# Designing a minibinder against a putative quinol monooxygenase

The target was a putative quinol monooxygenase from *Nocardia yamanashiensis*.

Target sequence: MRATFKQTIGAAAGREIHPRRLDFGEPCAAVAAEHRGGICWEERWFMPIQHIVTIQVAPGRAGDFAAAFEALKAVVEREDGCEQYDLLQNMVSPDTLVILERWAGQDLLDKHMRAEGAEHQSLIDALIALWAPGTTPSVLRFDS

Starting binder sequence: SIFFAAFKKADSPEFREFLEEALKEARKALRKALKGGKRREALEAFLDLLEEFYPEIREKFPSFSEKDPETLEVFAIEALSFVWSEVEEEEED

The two are predicted to dock like this:
């Protein structure tokens, strides 16, 4: 049986910290002295962020995905902080698609992610409907 | 990116429910800690919580942890930032 998230947070208040580090980029100065590998989200707020998203689409549906993507791109490119929002296709494996995204800062990417669940939701759902069944996207993140 | 919203909807209702519950509790805990003026402690507790979720995620959703551990790590980073930004915006109200 797993502990609830709330119970785990309460227990962690006095818990030993594991040496494992999540890659959140450059640490803030106050965090770096703790030997945890440190993370400072305030320092990363103004750094550009790139996502490289690889998606398997249902066999033969890449053209439909591209058409649906163009509708989404038309609204996303107008968002503050969107520096790149492109769809690429693997020529050797044509049902493998890649989305290249670049955002001016974390706060602008977070705002975009809220829009994905709100005003862009139907456009996002149209893309999800075209994924190969039983797959999930893969993603790489780079902080420049 | 489409990654975060799509991840929650496309693959696993069990994972989606797990994630939504986890994020809801994370928001509550983070909001409480930040109002207490303990920003550093709140971040450390949140990261510790994610480290405890890793074994459960690996066990219940092996397609993410076995085939693409880097994607799961990016997901955790983006979820953390999203929760953090939500709580900070609430403090302005």
């Amino acid at each position: 049986m797993r502990a609830t998230f709330k119970q785990t947070i309460g227990a962690a208040a006095g818990r030993e910290i594991h040496p494992r580090r999540l890659d959140f980029g450059e640490p803030c100065a106050a965090v770096a002295a703790e030997h945890r590998g440190g993370i400072c989200w305030e320092e990363r707020w103004f750094m550009p962020i790139q996502h490289i998203v690889t998606i398997q689409v249902a066999p033969g549906r890449a053209g439909d995905f591209a058409a649906a993507f163009e509708a989404l791109k038309a609204v996303v490119e107008r968002e503050d902080g969107c520096e790149q929002y492109d769809l690429l296709q693997n020529m050797v494996s044509p049902d493998t698609l890649v989305i290249l995204e670049r955002w001016a800062g974390q706060d602008l990417l977070d705002k975009h992610m809220r829009a994905e669940g709100a005003e862009h939701q139907s456009l996002i759902d149209a893309l999800i409907a075209l994924w190969a069944p039983g797959t999930t996207p893969s993603v790489l993140r780079f902080d420049s | 990116s489409i990654f975060f919203a799509a991840f929650k909807k496309a693959d696993s209702p069990e994972f989606r429910e797990f994630l939504e519950e986890a994020l809801k509790e994370a928001r509550k805990a983070l909001r409480k800690a930040l109002k207490g003026g303990k920003r550093r402690e709140a971040l450390e507790a949140f990261l510790d919580l994610l480290e405890e979720f890793y074994p459960e995620i690996r066990e219940k959703f092996p397609s993410f942890s076995e085939k693409d551990p880097e994607t799961l790590e990016v997901f955790a980073i983006e979820a953390l930032s999203f929760v953090w930004s939500e709580v900070e915006e609430e403090e302005e109200d």

Nothing was measured at the bench: all structures and effects on binding were computational predictions.

## Binder helices 3 and 5

The first variant changed binder Asp48 to Glu and Pro55 to Asp. Asp48 had rested against target Ile17, while Pro55 had no steady partner. The variant far outperformed the starting design in silico and became the parent sequence. The binder shifted: Glu48 grazed target Lys6, Asp55 formed a salt bridge with target Arg15, and helix 3 gained packing against target Phe24, Glu42 and Trp45. Both the charge pair and the packing may have helped, but neither substitution was tested alone.

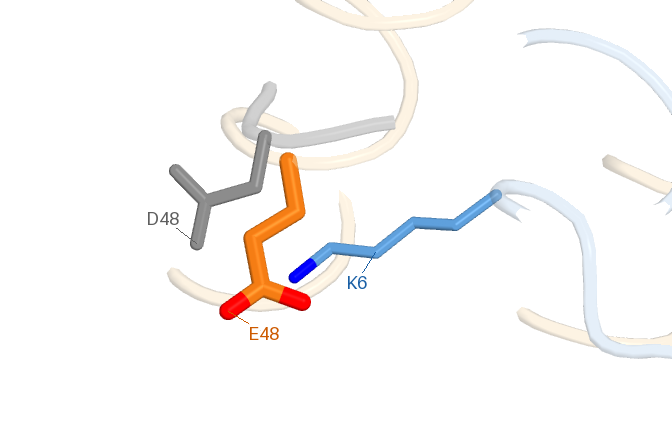
Asp48 to Glu near target Lys6, with the old binder overlaid on the new pose (old side chain gray, new orange, target blue). The close-ups each come from a single predicted structure, whose polar contacts are dashed; the text counts only contacts that most of the models share.

The next variant combined Leu43 to Phe, Glu51 to Asp and Phe82 to Tyr. Leu43 had touched target Trp41 and Glu42, Glu51 had brushed target Ile17, and Phe82 had lain against target Met113 and Arg114. Predicted affinity hardly changed, and the parent sequence was kept. Asp51 made no steady contact, but Phe43 still met target Trp41 and Tyr82 kept both partners, suggesting that the main packing survived.

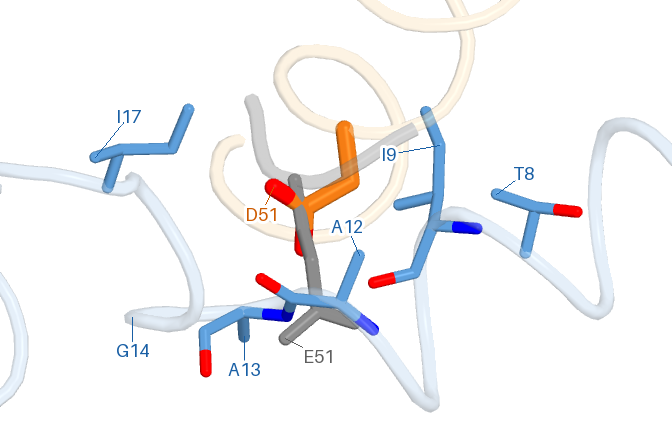
Glu51 to Asp, with target Thr8, Ile9, Ala13 and Ile17.

Phe46 to Tyr and Val74 to Ala altered a ring lying against target Trp41 and Trp45 and a side chain touching target Val139 and Arg141. This pair underperformed in silico and was dropped. Tyr46 retained only target Trp45, and Ala74 only target Val139, so thinner packing at either site could have been responsible.

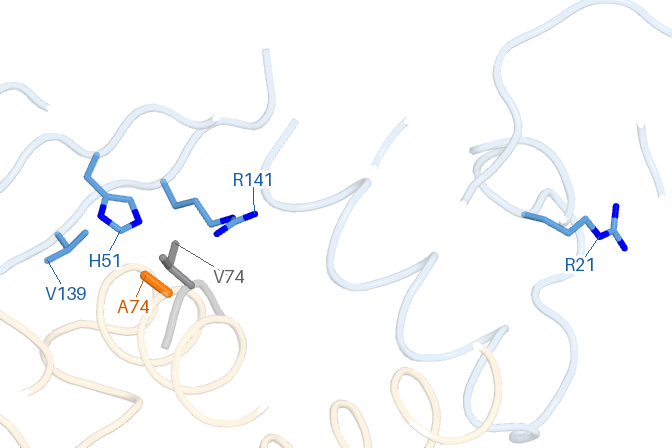
Val74 to Ala, with target Arg21, His51, Val139 and Arg141.

Leu49 to Glu and Glu52 to Pro replaced residues that contacted target Phe5 and Lys6, respectively. Affinity was expected to fall sharply, and the parent sequence stood. Both contacts vanished and the binder adopted a different pose. A carboxylate is a poor partner for a phenyl ring, and proline may have distorted helix 3.

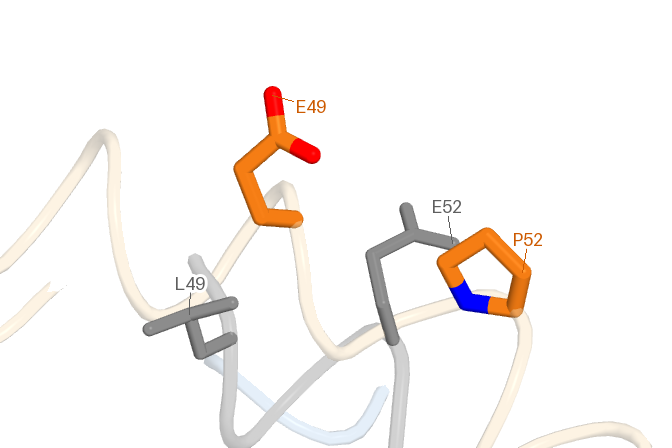
Glu52 to Pro and Leu49 to Glu, with the old binder overlaid on the new pose and no target residue near enough to draw.

Another variant carried Arg39 to Lys, Ile77 to Asp and Phe82 to Trp. Arg39 had no steady partner, Ile77 touched target Phe24, and Phe82 touched target Met113 and Arg114. It greatly underperformed in silico and was discarded. The binder could not be placed reliably, so contacts offered no explanation.

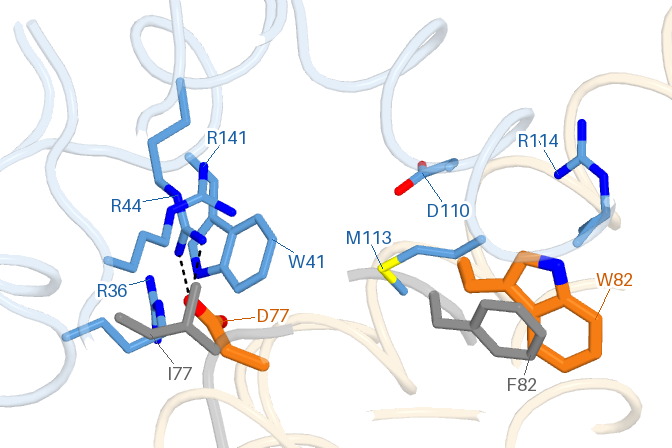
Ile77 to Asp and Phe82 to Trp, with target Trp41, Arg44, Met113, Arg114 and Arg141.

Phe46 to Met, Glu48 to Asp and Thr71 to Ser followed. Phe46 had contacted target Trp41 and Trp45, Glu48 had grazed target Lys6, and Thr71 had sat against target Ser138 and Val139, hydrogen-bonding to the latter's backbone. The set was expected to reduce affinity and was not kept. Met46 reached only target Trp41, and Asp48 had no steady partner. Ser71 preserved the hydrogen bond but lost the packing, hinting that threonine's methyl group was useful.

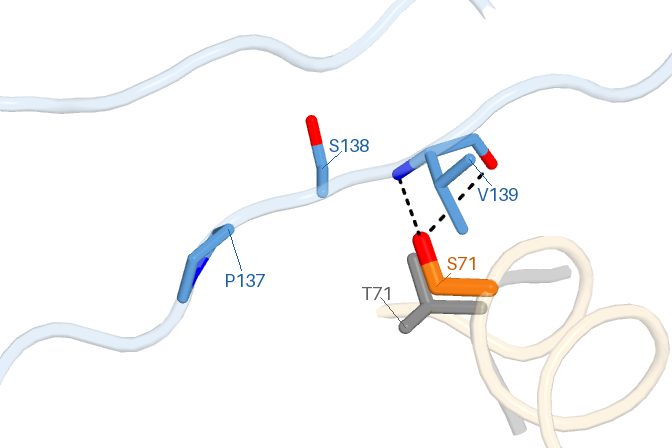
Thr71 to Ser, with target Pro137, Ser138 and Val139.

Ala22 to Gly, in helix 2, was joined by Leu47 to Lys and Val74 to Leu. Ala22 had skimmed target Phe5, Leu47 had met target Phe24 and Trp41, and Val74 had met target Val139 and Arg141. A large predicted loss of affinity ruled the variant out. No dependable pose emerged, leaving only conjectures: a destabilized helix, a charge among aromatic rings, or crowding at position 74.

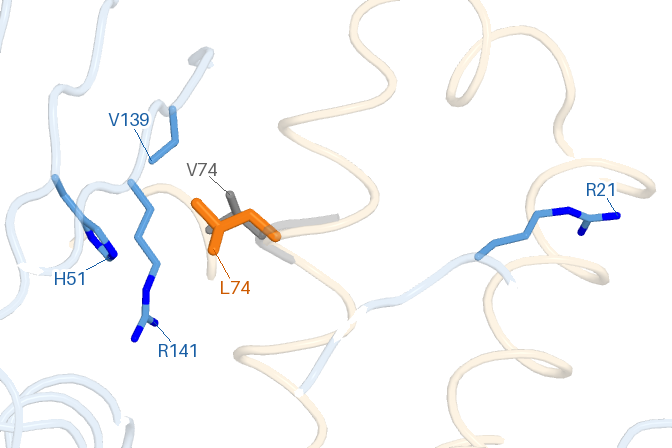
Val74 to Leu, with target Arg21, His51, Val139 and Arg141.

Leu43 to Tyr and Glu52 to Asp changed the leucine beside target Trp41 and Glu42 and the glutamate beside target Lys6. In silico the variant roughly matched the parent sequence, which was retained. Tyr43 kept target Trp41, whereas Asp52 lost its contact. Position 43 again appeared to tolerate an aromatic ring.

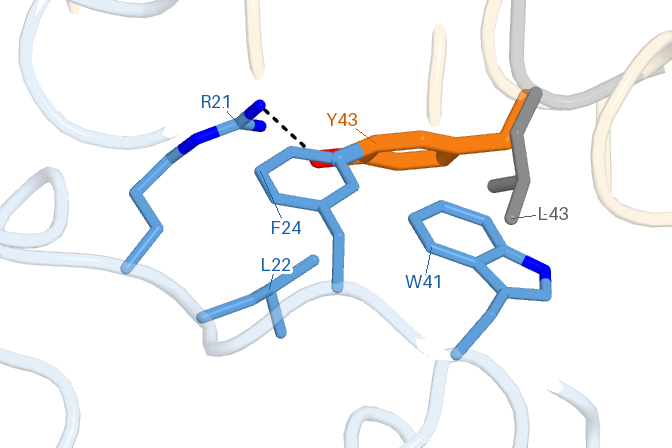
Leu43 to Tyr, with target Arg21, Leu22, Phe24 and Trp41 and the old binder overlaid on the new pose.

## The amino-terminal regions of both chains

Ala6 to Tyr, Lys9 to Met and Glu52 to Tyr came together. Ala6 had nestled against target Trp131 and Pro137, Lys9 against target Ile128, and Glu52 against target Lys6. The variant underperformed in silico and was set aside. Tyr52 gained packing and hydrogen bonds to the backbone of target Ala3 and Thr4, but Tyr6 and Met9 made no steady contact, and binder Ser1 and Ile2 lost interactions. Loosening helix 1 probably outweighed the gain.

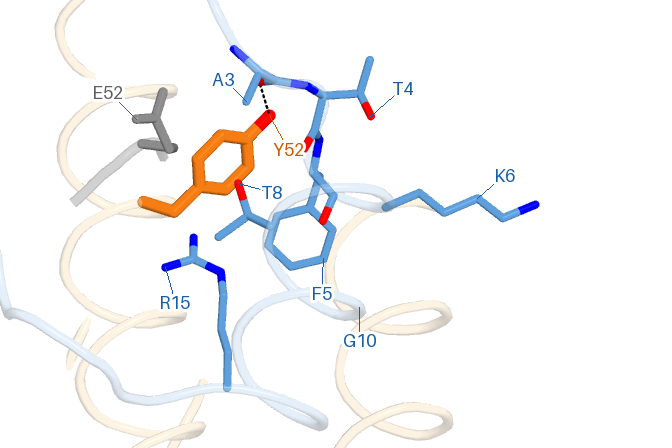
Glu52 to Tyr, with target Ala3, Thr4, Phe5, Lys6 and Thr8.

Phe53 to Trp and Asp68 to Gln replaced a ring touching target Phe5 and a loop residue just reaching target Ser138. The pair was expected to reduce affinity, so the parent sequence remained. Gln68 hydrogen-bonded to the backbone of target Thr136, but Trp53 had no steady partner. The shifted binder also lost packing against target Leu22 and Phe24, a plausible cause of the decline.

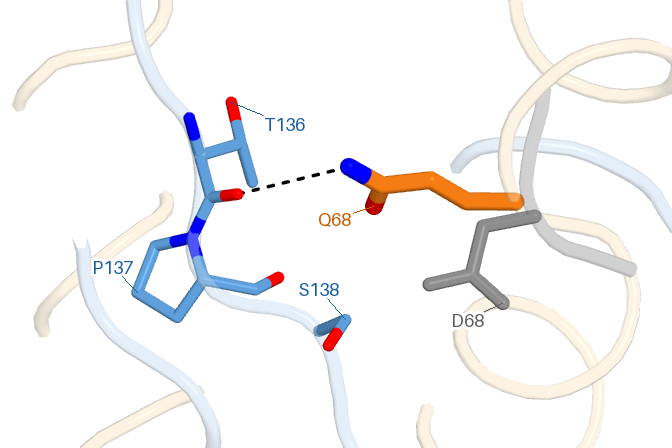
Asp68 to Gln, with target Thr136, Pro137 and Ser138.

## The surface around target His51 and Glu116

Ser1 to Tyr was paired with Glu78 to Leu. Ser1 had hydrogen-bonded to target His51, Glu101 and Glu116. Glu78 had hydrogen-bonded to target His51 and Gln106 and formed a salt bridge with target Arg141. The variant fell far below the parent sequence in silico and was rejected. Tyr1 lay among hydrophobic target residues including Ile124 and Leu127, which binder Ile2 no longer touched. Leu78 kept packing against target His51 and Met113 but lost the polar bonds. Either the displacement of Ile2 or the missing bonds could have been costly.

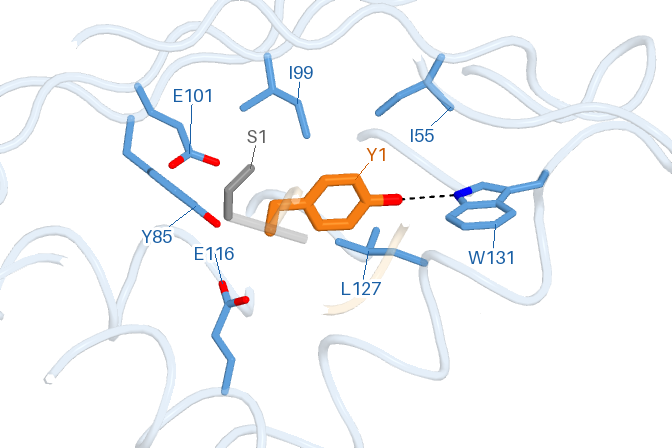
Ser1 to Tyr, with target Ile55, Ile99, Glu101, Glu116, Leu127 and Trp131.

Next came Ala5 to Trp and Ser81 to His. Ala5 had only grazed target Ile124 and Ile128, while Ser81 had touched target Trp45 and hydrogen-bonded to target Gln106 and Asp110. The variant was expected to enhance affinity greatly and became the parent sequence. Trp5 lay against target Glu116, Gly117 and Ile124 and hydrogen-bonded to that glutamate. His81 kept the packing without serine's hydrogen bonds, and binder Leu43 and Trp84 gained contact with target Trp45. The indole plausibly covered underused surface, although its contribution was not isolated.

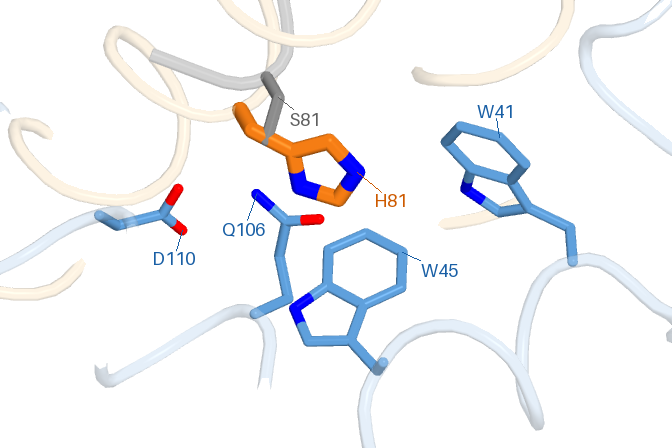
Ser81 to His, with target Trp41, Trp45, Gln106 and Asp110.

Arg58 to Lys and Glu78 to Phe altered a glancing contact with target Arg20 and the polar network with target His51, Gln106 and Arg141. This variant heavily underperformed in silico and was dropped. It gave no reliable pose to interpret, though a phenyl ring could not have reproduced glutamate's polar bonds.

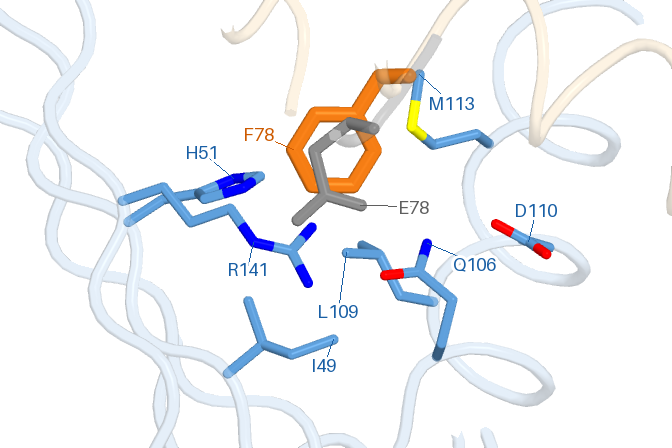
Glu78 to Phe, with target His51, Gln106, Asp110, Met113 and Arg141.

## Binder helices 2 and 5

Glu21 to Arg and Ala29 to Leu changed two residues without steady target contacts. Expected affinity stayed about level, and neither was adopted. Arg21 remained unengaged and Leu29 reached target Phe5, while binder Phe46 lost target Trp45. The gain and loss may have cancelled, or both may have been minor.

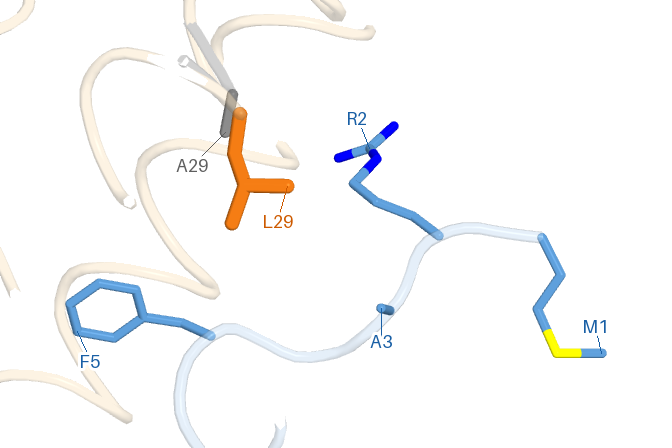
Ala29 to Leu, with target Met1, Arg2, Ala3 and Phe5.

Lys28 to Glu, Glu56 to Gln and Ile77 to Glu were tried together. Of the old residues, only Ile77 had reached the target, lightly, at Phe24 and Arg141. The variant outperformed the parent sequence in silico and replaced it. Glu28 and Gln56 made no steady contact, but Glu77 lay against target Trp41 and formed salt bridges with target Arg44 and Arg141. This charge pairing was the likeliest reason, though untested alone. The earlier Asp77 variant may have suffered from aspartate's shorter reach or from its other substitutions.

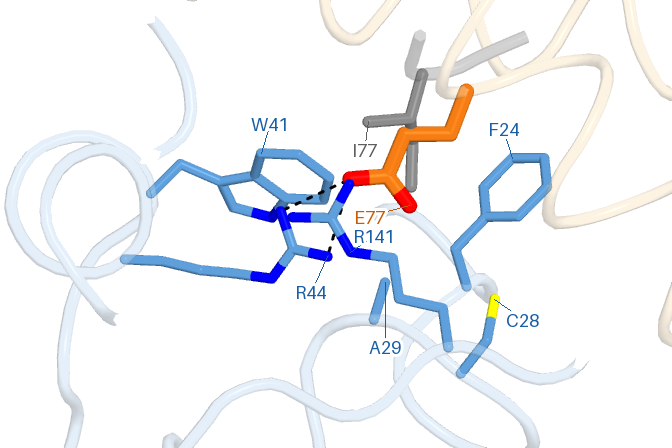
Ile77 to Glu, with target Phe24, Trp41, Arg44 and Arg141.

Ala26 to Val was combined with Glu78 to His and Glu86 to Asp. Ala26 had no steady partner, Glu78 had bonded to target His51, Gln106 and Arg141, and Glu86 had brushed target Arg114. The set was expected to reduce affinity steeply and was not carried forward. Val26 stayed unengaged, and Asp86 gained a salt bridge with target Arg114. His78 touched target His51, Leu109 and Met113 and hydrogen-bonded to target Arg141, but lacked glutamate's salt bridge and its hydrogen bonds to target His51 and Gln106. Those losses, with weaker anchoring of binder Ser1 and Phe3, probably outweighed the gains.

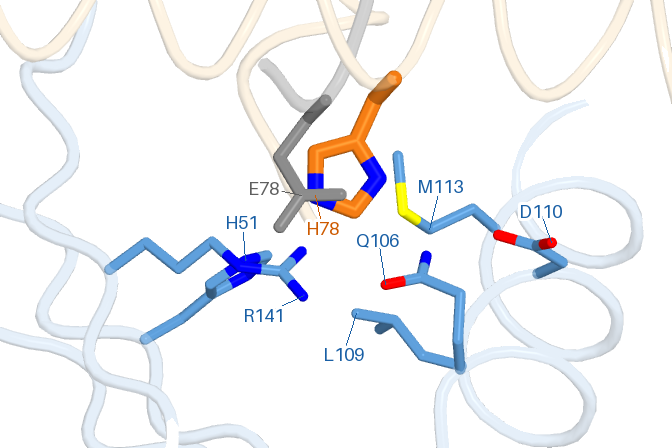
Glu78 to His, with target His51, Gln106, Leu109, Met113 and Arg141.

## The whole interface

The best design carried Ala5 to Trp, Lys28 to Glu, Asp48 to Glu, Pro55 to Asp, Glu56 to Gln, Ile77 to Glu and Ser81 to His. It far outperformed the starting design in silico, with a confidently predicted interface.

Final binder sequence: SIFFWAFKKADSPEFREFLEEALKEAREALRKALKGGKRREALEAFLELLEEFYDQIREKFPSFSEKDPETLEVFAEEALHFVWSEVEEEEED

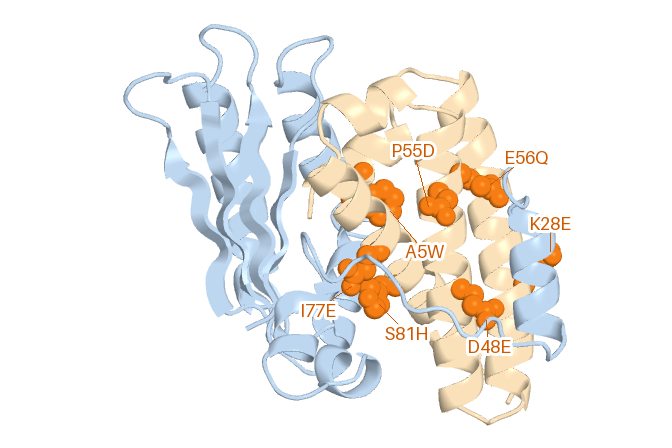
The final complex, with the target pale blue, the binder pale orange and side chains that differ from the start as orange spheres.

At the binder's amino terminus, the predictions favored a small polar Ser1, hydrophobic Ile2 against target Ile124 and Leu127, large Trp5 beside target Glu116, and small Ala6 against target Trp131. In helix 3, they favored hydrophobic residues at 43, 46, 47 and 50 over target Phe24, Trp41 and Trp45, with some latitude at 43. In helix 5, they favored branched Thr71 and Val74 along target Val139, His81 against target Trp45, and Phe or Tyr at 82. Glutamates at 77 and 78 complemented the target's polar patch of Arg44, His51, Gln106 and Arg141.

Because substitutions always came in groups, these preferences remained inferences. The predictions argued against replacing Glu78, resizing Val74, introducing proline into helix 3 or charge at its positions 47 and 49, and adding bulk at binder positions 1 and 6, where it coincided with the loss of neighboring contacts.